Client: The target is a DUF721 domain-containing protein from the Parcubacteria group: MLRHLGEDIKNKSYAHRASELVYSDTKLLLKVRGFLKKRRHPASDSVKSALRSGNTATIHLTSRAAASELNILRSGILKALEGMGVTTLRFTA

The starting design is an 85-residue minibinder: SLEDIAVDLVKSMKSLEIKKIFVDGLQAVTSSKSPKDALKALRKGKKALKKQAKKEGSSFSKKTVKKMIDFLNIAAKETIDELNQ

Computed backbone of the complex, before any changes:
Amino acid sequence: MLRHLGEDIKNKSYAHRASELVYSDTKLLLKVRGFLKKRRHPASDSVKSALRSGNTATIHLTSRAAASELNILRSGILKALEGMGVTTLRFTA
Amino acid sequence: SLEDIAVDLVKSMKSLEIKKIFVDGLQAVTSSKSPKDALKALRKGKKALKKQAKKEGSSFSKKTVKKMIDFLNIAAKETIDELNQ
């Protein structure tokens, strides 16, 4: 029995939308880790996860010390994320 | 809406690995072609979420993982209802 198209789009929509968010977070994380690895920065191992929300990227670190170190590198990290539409970085532990 | 709830769950989870497991489970459940497959995907997704949460040991993720499990149950129920129509 065929379902109403609205219901099919709705069900696929929430799975699709959640997948897009995880893909975006993954790309952000890989770019931040890549930037740090290129510079041989030890904090590359301290980057736990990333969250993209609009133009804001939030980077989760294993310690406040690592977060402070990345804050010093803020402008370099923003340049490494050029083309992704990120204008604001947050570093949290 | 279910979309808003799923988005909020992903945004509130700090662990990228838990996010990936949740989305994989959600996609497996919602793409199932039989009630048996939906229930199998549901059990696998819940087991994987619990295993990863235990491995990471973060108390602040525990509440969100419970909500993710509850959401998978809802998605499975809706998928099974659709298949039975």

Consultant: All structures and changes in binding discussed here are computed, not measured.

Client: The first trial puts alanine in place of binder Val7, which rests against target Arg17 and Leu21, and phenylalanine in place of Leu26, which meets target Tyr14 and Ala15. Would this variant be preferred over the parent, our best design so far?

Consultant: No, the parent is predicted to bind far better. The variant has no reliable placement on the target. Alanine may leave a gap, or phenylalanine may crowd the target's helix.

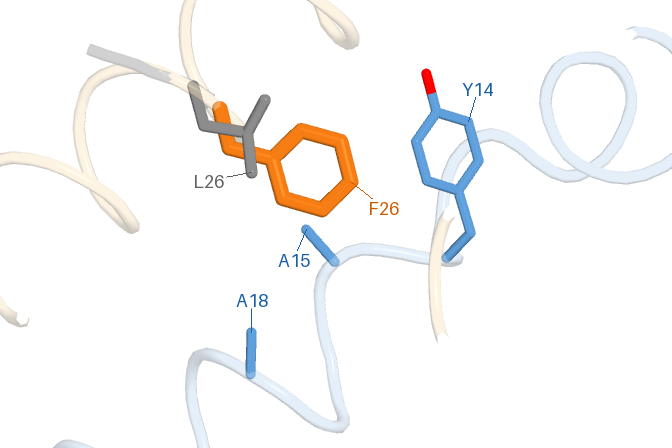
Phenylalanine in place of binder Leu26 near target Tyr14, Ala15 and Ala18, with the old side chain gray, the new one orange and target residues blue. Throughout, dashed lines are the polar contacts of just the one model drawn; the text follows the consensus of the predictions, so the two can differ.

Client: Binder Val10 contacts target Ala18 and Leu21, while binder Lys20 grazes target Val22 and Thr26. How does leucine in place of Val10, with methionine in place of Lys20, look for binding?

Consultant: Poor; predicted binding deteriorates, and the parent stays. No dependable pose emerges. Leucine branches farther from the backbone than valine and may fit badly, though methionine could share the blame.

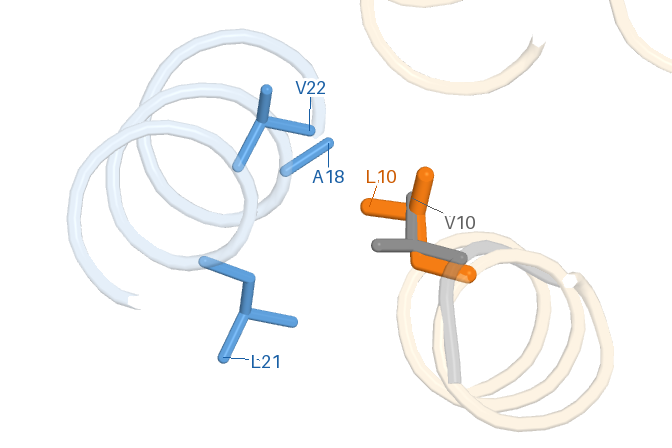
Leucine in place of binder Val10, overlaid on the parent's pose, near target Ala18, Leu21 and Val22.

Client: Binder Gln85 has no lasting contact with the target. Tell me if aspartate in its place compromises binding.

Consultant: No, modelled binding is intact, though the edit is not kept. Aspartate makes no steady contact either, which probably explains the tolerance at this end of the chain.

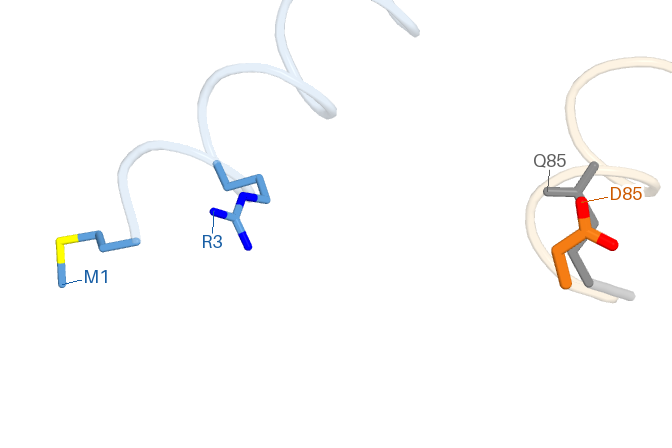
Aspartate in place of binder Gln85, with target Met1 and Arg3.

Client: Binder Leu2, in the first helix, leans on target Tyr14. How is the thermodynamic favourability of binding affected by aspartate in its place?

Consultant: It is predicted to go down, so leucine stays. Aspartate still touches that tyrosine, but binder Val7 loses target Arg17, and binder Lys14 loses its backbone hydrogen bond to target Ser49. A short, charged side chain is probably a poor cover for an aromatic ring.

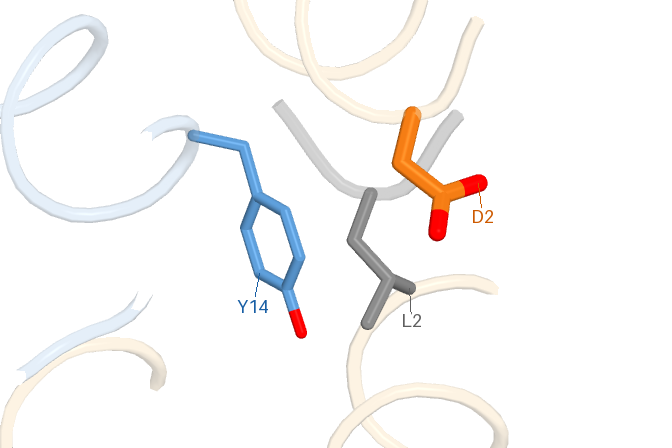
Aspartate in place of binder Leu2, beside target Tyr14.

Client: Binder Ala6 brushes target Tyr14, and binder Ala75 sits against it. Isoleucine in place of Ala6 and leucine in place of Ala75: good idea or bad idea?

Consultant: Bad idea; predicted binding drops sharply, and both are discarded. There is no trustworthy pose to inspect, but two larger side chains may fill the space the tyrosine needs.

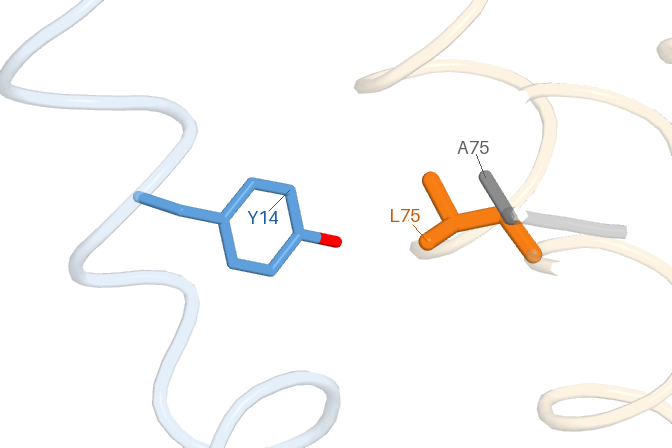
Leucine in place of binder Ala75, beside target Tyr14.

Client: Ser15, in a binder loop, has no regular partner on the target. Would valine in its place be preferred over the parent?

Consultant: No; neither is predicted to bind better, so serine remains. Valine only skims target Lys48 and Ser49, presumably burying too little surface to matter.

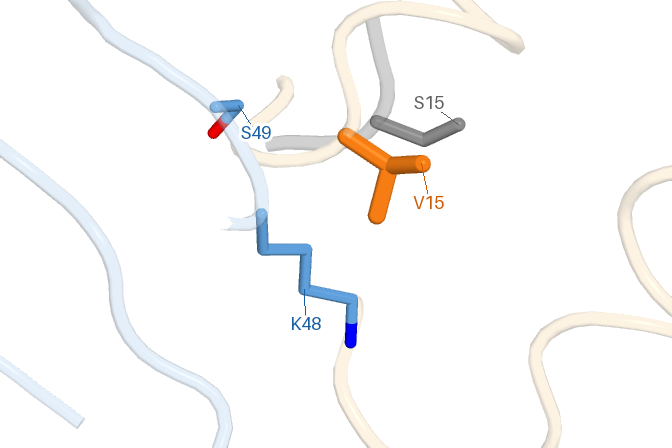
Valine in place of binder Ser15, near target Lys48 and Ser49.

Client: In the same loop, Lys14 touches target His60 and makes that backbone bond to target Ser49. Binder Glu78, in the fourth helix, just reaches target Asn11. How do arginine in place of Lys14 and aspartate in place of Glu78 look?

Consultant: Promising: predicted binding improves, and this becomes the parent. Arginine keeps lysine's contacts and adds hydrogen bonds to target His60, Thr92 and the backbone of Ala93. Aspartate hydrogen-bonds to target Tyr14, while binder Gln27 loses its bond to target Ser19. Arginine's broad guanidinium group can bridge several acceptors, and the shorter acid may be well placed for the tyrosine. Either edit could account for the gain.

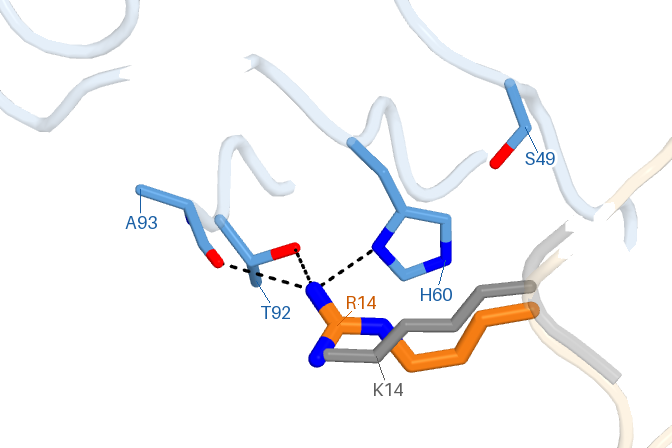
Arginine in place of binder Lys14, with target Ser49, His60, Thr92 and Ala93.

Client: In the binder's second helix, Lys20 now rests on target Thr26, and Leu26 on target Tyr14 and Ala15. Tell me if glutamate in place of each compromises binding.

Consultant: Yes, computed binding is compromised, and neither is kept. Glu20 hydrogen-bonds to target Thr26, and Glu26 to target Ser13 and the backbone of Tyr14. However, binder Glu3 shifts toward target Ala15 and His16, binder Val10 loses target Leu21, and binder Arg14 loses its bond to target Ser49. The new bonds may not repay that disturbance and the cost of burying charge.

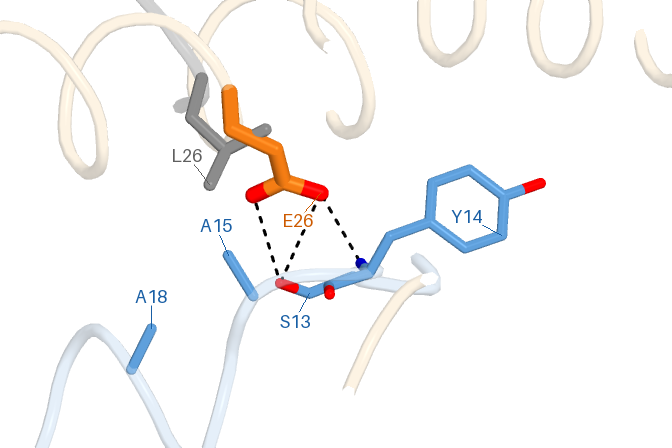
Glutamate in place of binder Leu26, with target Ser13, Tyr14, Ala15 and Ala18.

Client: Binder Lys11 makes glancing contact with target Leu51. How does arginine in its place affect the favourability of binding?

Consultant: It goes up in the prediction, and the edit joins the parent. The contacts don't explain why: the new arginine lies near target Arg17, where like charges would ordinarily repel.

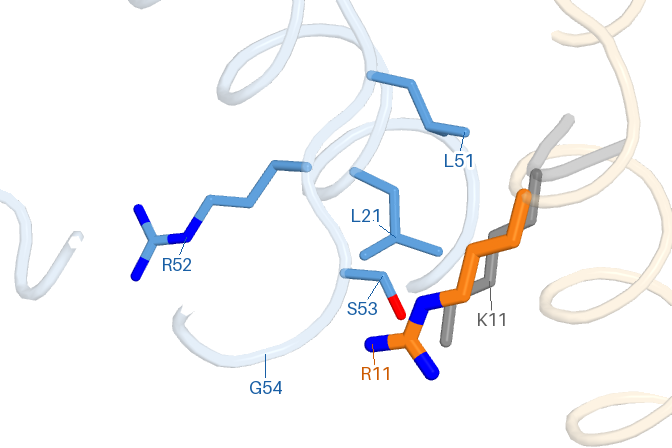
Arginine in place of binder Lys11, with target Leu21, Leu51, Arg52, Ser53 and Gly54.

Client: Binder Leu2 lies against target Tyr14, and binder Asp78 hydrogen-bonds to it. Methionine in place of Leu2 and glutamate in place of Asp78: good idea or bad?

Consultant: Neither, really. Predicted binding holds steady, and the parent stands. Both contacts survive, and glutamate adds a salt bridge to target Lys12 without evident benefit. Methionine seems a fair hydrophobic substitute and either acid may serve, although opposing effects could cancel.

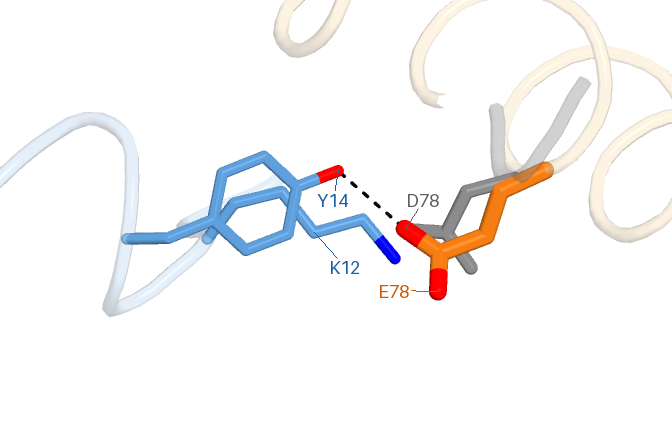
Glutamate in place of binder Asp78, near target Lys12 and Tyr14.

Client: Binder Lys19 forms a salt bridge with target Asp25 and a hydrogen bond to the backbone of target Ala50; binder Leu83 has no stable contact. Would leucine in place of Lys19, with tyrosine in place of Leu83, be preferred?

Consultant: No, the parent is expected to bind far better and is retained. Leu19 trades those polar links for contact with target Val22, and Tyr83 finds no steady partner. The binder's second helix picks up target Tyr23, while binder Arg14 loses its bond to target Ser49 and its packing against His60. The salt bridge may help hold the binder in register, though this trial doesn't isolate it.

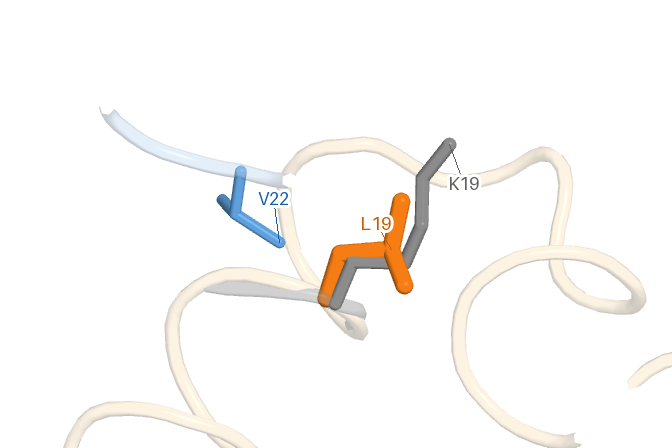
Leucine in place of binder Lys19 near target Val22, with the parent overlaid on the new pose.

Client: How does alanine in place of binder Leu2 look, given that the leucine covers target Tyr14?

Consultant: Poor; modelled binding weakens, so it is dropped. Alanine meets target Asp8 and Ile9 instead, and binder Phe71 gains target Leu5 and Ile9. Binder Val10 loses target Ala18, and binder Asp78 its bond to target Tyr14. A methyl group is probably too small to hold the arrangement around that ring.

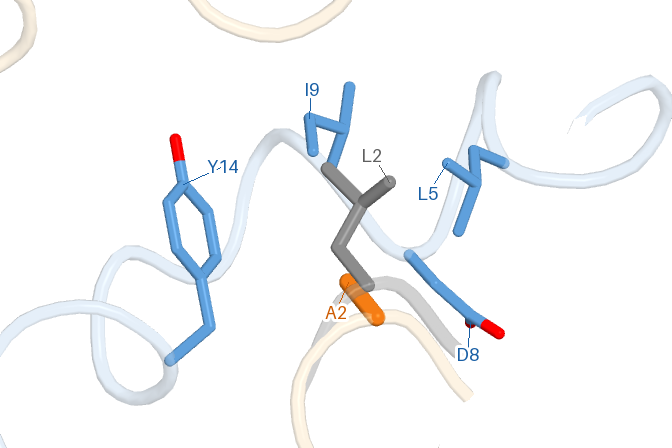
Alanine in place of binder Leu2 near target Leu5, Asp8, Ile9 and Tyr14, with the parent overlaid on the new pose.

Client: Binder Val10 nestles among target Ala18, Leu21 and Val22, and binder Thr30 touches target Tyr14. Tell me if isoleucine in place of Val10, with valine in place of Thr30, compromises binding.

Consultant: It doesn't; it strengthens predicted binding, and both carry forward. Ile10 keeps the same partners, while Val30 adds target Ala15. Binder Arg14 regains a bond to target Thr92 that varies between models, and binder Leu16 loses target Thr26. Both edits preserve branching near the backbone while adding hydrophobic surface, so either may tighten the fit.

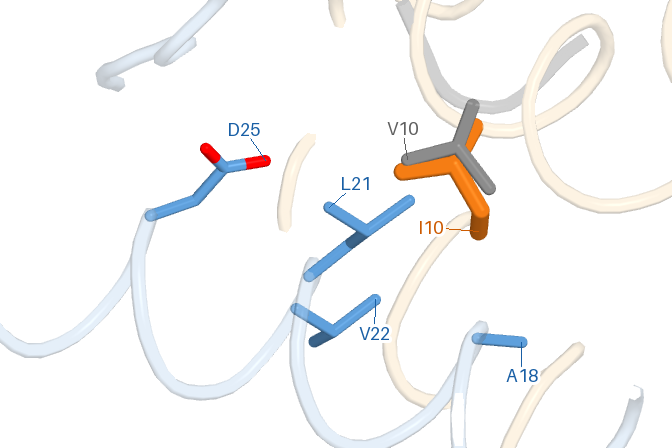
Isoleucine in place of binder Val10, with target Ala18, Leu21, Val22 and Asp25.

Client: Binder Glu3 hydrogen-bonds to target Ser13 and lies along Tyr14 and Arg17. Binder Val23 contacts target Ala18, Ser19 and Val22. What happens to the favourability of binding with tyrosine in place of Glu3 and phenylalanine in place of Val23?

Consultant: It falls steeply in the prediction, so the parent stays. No convincing bound arrangement appears. The rings may be too bulky for this close approach to the target's helix, and losing the glutamate could also hurt.

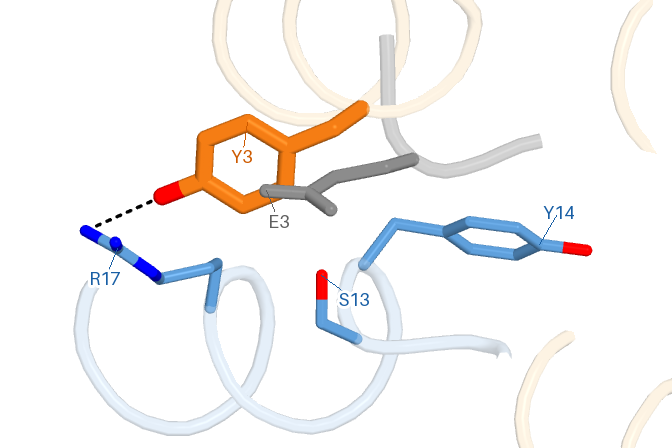
Tyrosine in place of binder Glu3, with target Ser13, Tyr14 and Arg17.

Client: Valine in place of binder Ala6, which lightly contacts target Tyr14 and Ala18: good idea or bad?

Consultant: Neither. Expected binding is about level, and alanine stays. Valine meets both residues more fully, while binder Arg14 loses its bond to target Thr92. There seems to be room for modest growth, but no reward.

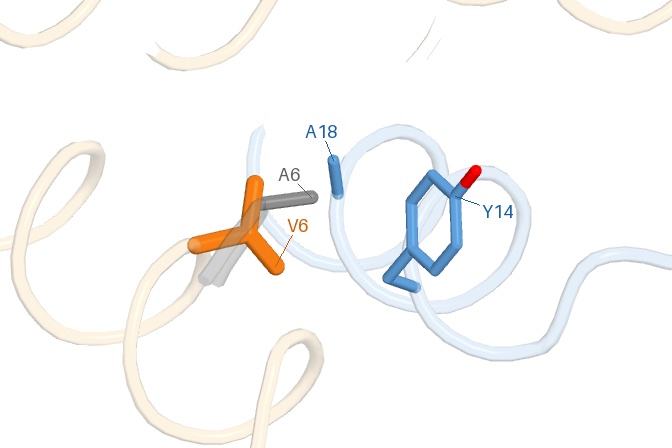
Valine in place of binder Ala6, near target Tyr14 and Ala18.

Client: Binder Leu16 hydrogen-bonds through its backbone to target Ser49. Would isoleucine in its place engage the target better?

Consultant: No; predicted binding is much the same, so leucine remains. Isoleucine keeps the bond and adds contact with target Asp25, Thr26 and Leu29. Perhaps the backbone bond, which either residue supplies, matters more.

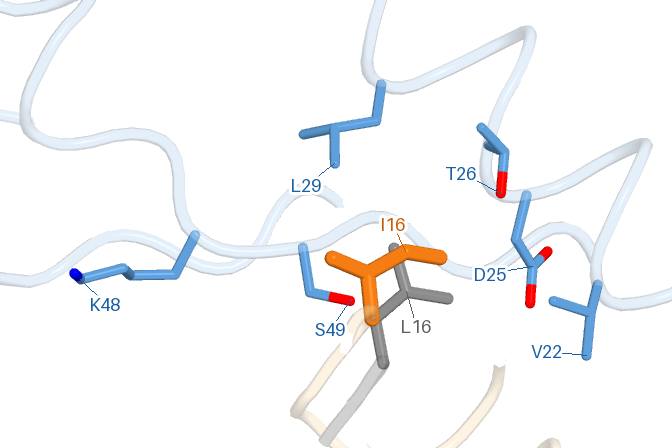
Isoleucine in place of binder Leu16, with target residues including Asp25, Thr26, Leu29 and Ser49.

Client: Binder Phe71, in the fourth helix, presses against target Tyr14. How does tryptophan in its place look?

Consultant: Poor; computed binding deteriorates, and phenylalanine stays. Tryptophan still meets the tyrosine, but binder Ala75 no longer does. The larger ring may wedge them apart.

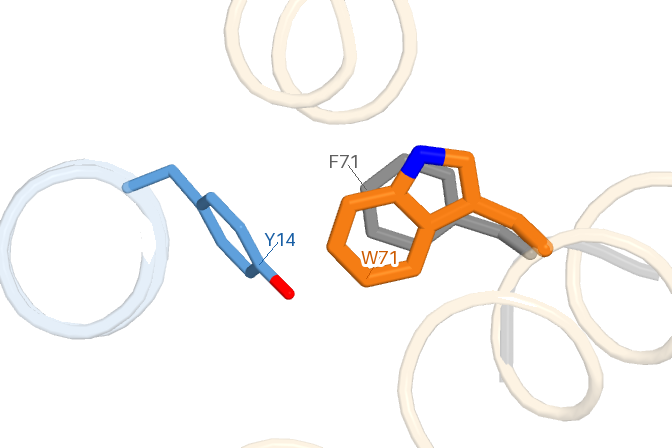
Tryptophan in place of binder Phe71, beside target Tyr14.

Client: Binder Arg14 bonds to target Ser49, His60, Thr92 and Ala93, while binder Lys20 skims target Val22 and Thr26. Tell me if alanine in place of Arg14, with proline in place of Lys20, compromises binding.

Consultant: Yes, predicted binding suffers badly, and both are rejected. Ala14 has no lasting contact, while Pro20 and binder Lys19 settle against target Val22. Losing the arginine's network is a likely cause, but proline, lacking a backbone amide hydrogen, may also disturb the second helix.

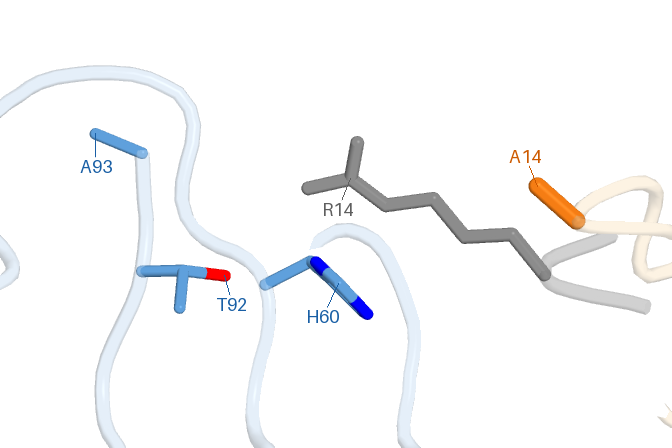
Alanine in place of binder Arg14, with target His60, Thr92 and Ala93.

Client: Binder Ile10 contacts target Ala18, Leu21 and Val22, and binder Leu26 contacts target Tyr14 and Ala15. How do valine in place of Ile10 and phenylalanine in place of Leu26 affect the favourability of binding?

Consultant: It is predicted to plunge, with no credible pose, so the parent stands. Valine served at position 10 in earlier parents, whereas both variants with Phe26 fare far worse. That suggests crowding by the ring, although it is never tried alone.

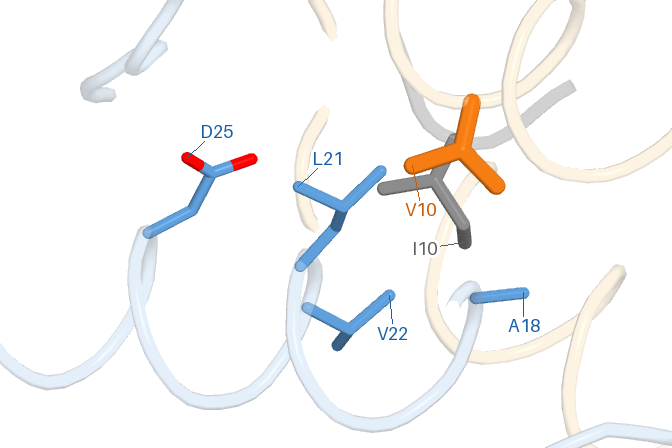
Valine in place of binder Ile10, with target Ala18, Leu21, Val22 and Asp25.

Client: Which design is best overall?

Consultant: The one carrying Ile10, Arg11, Arg14, Val30 and Asp78, which has a confidently modelled interface and is predicted to bind far better than the start: SLEDIAVDLIRSMRSLEIKKIFVDGLQAVVSSKSPKDALKALRKGKKALKKQAKKEGSSFSKKTVKKMIDFLNIAAKDTIDELNQ

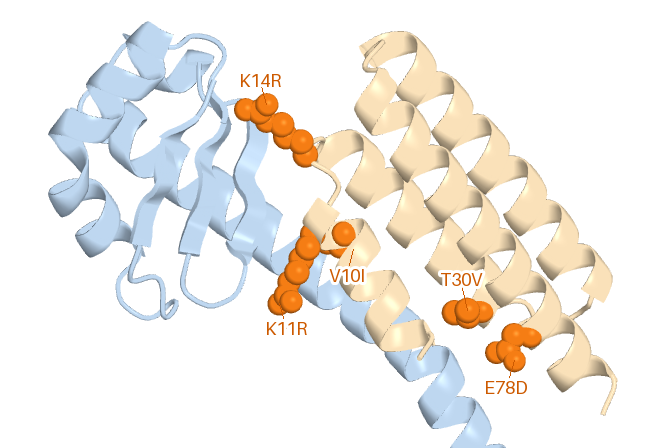
The final complex, with the target pale blue, the binder pale orange and side chains that differ from the start as orange spheres.

Client: What does this target want from a binder?

Consultant: The predictions favour a snug, mostly hydrophobic pocket around target Tyr14. The binder builds it from a long nonpolar residue at position 2, plus Leu26, Val30, Phe71 and a small Ala75, with an acid at 78 for hydrogen bonding. Farther along the target's helix, Ala18, Leu21 and Val22 suit compact, branched side chains such as binder Val7, Ile10 and Val23.

Around that core they favour polar anchors: binder Glu3 for target Ser13, binder Lys19 for target Asp25, and binder Arg14 for the target's strands. Arginine is also preferred at binder position 11, for unclear reasons.

They disfavour alanine or aspartate at binder position 2 and tryptophan at 71. Less certainly, since those edits come in pairs, they argue against leucine at 10, much more bulk in the core, charge at 26, proline at 20 and removal of the polar anchors.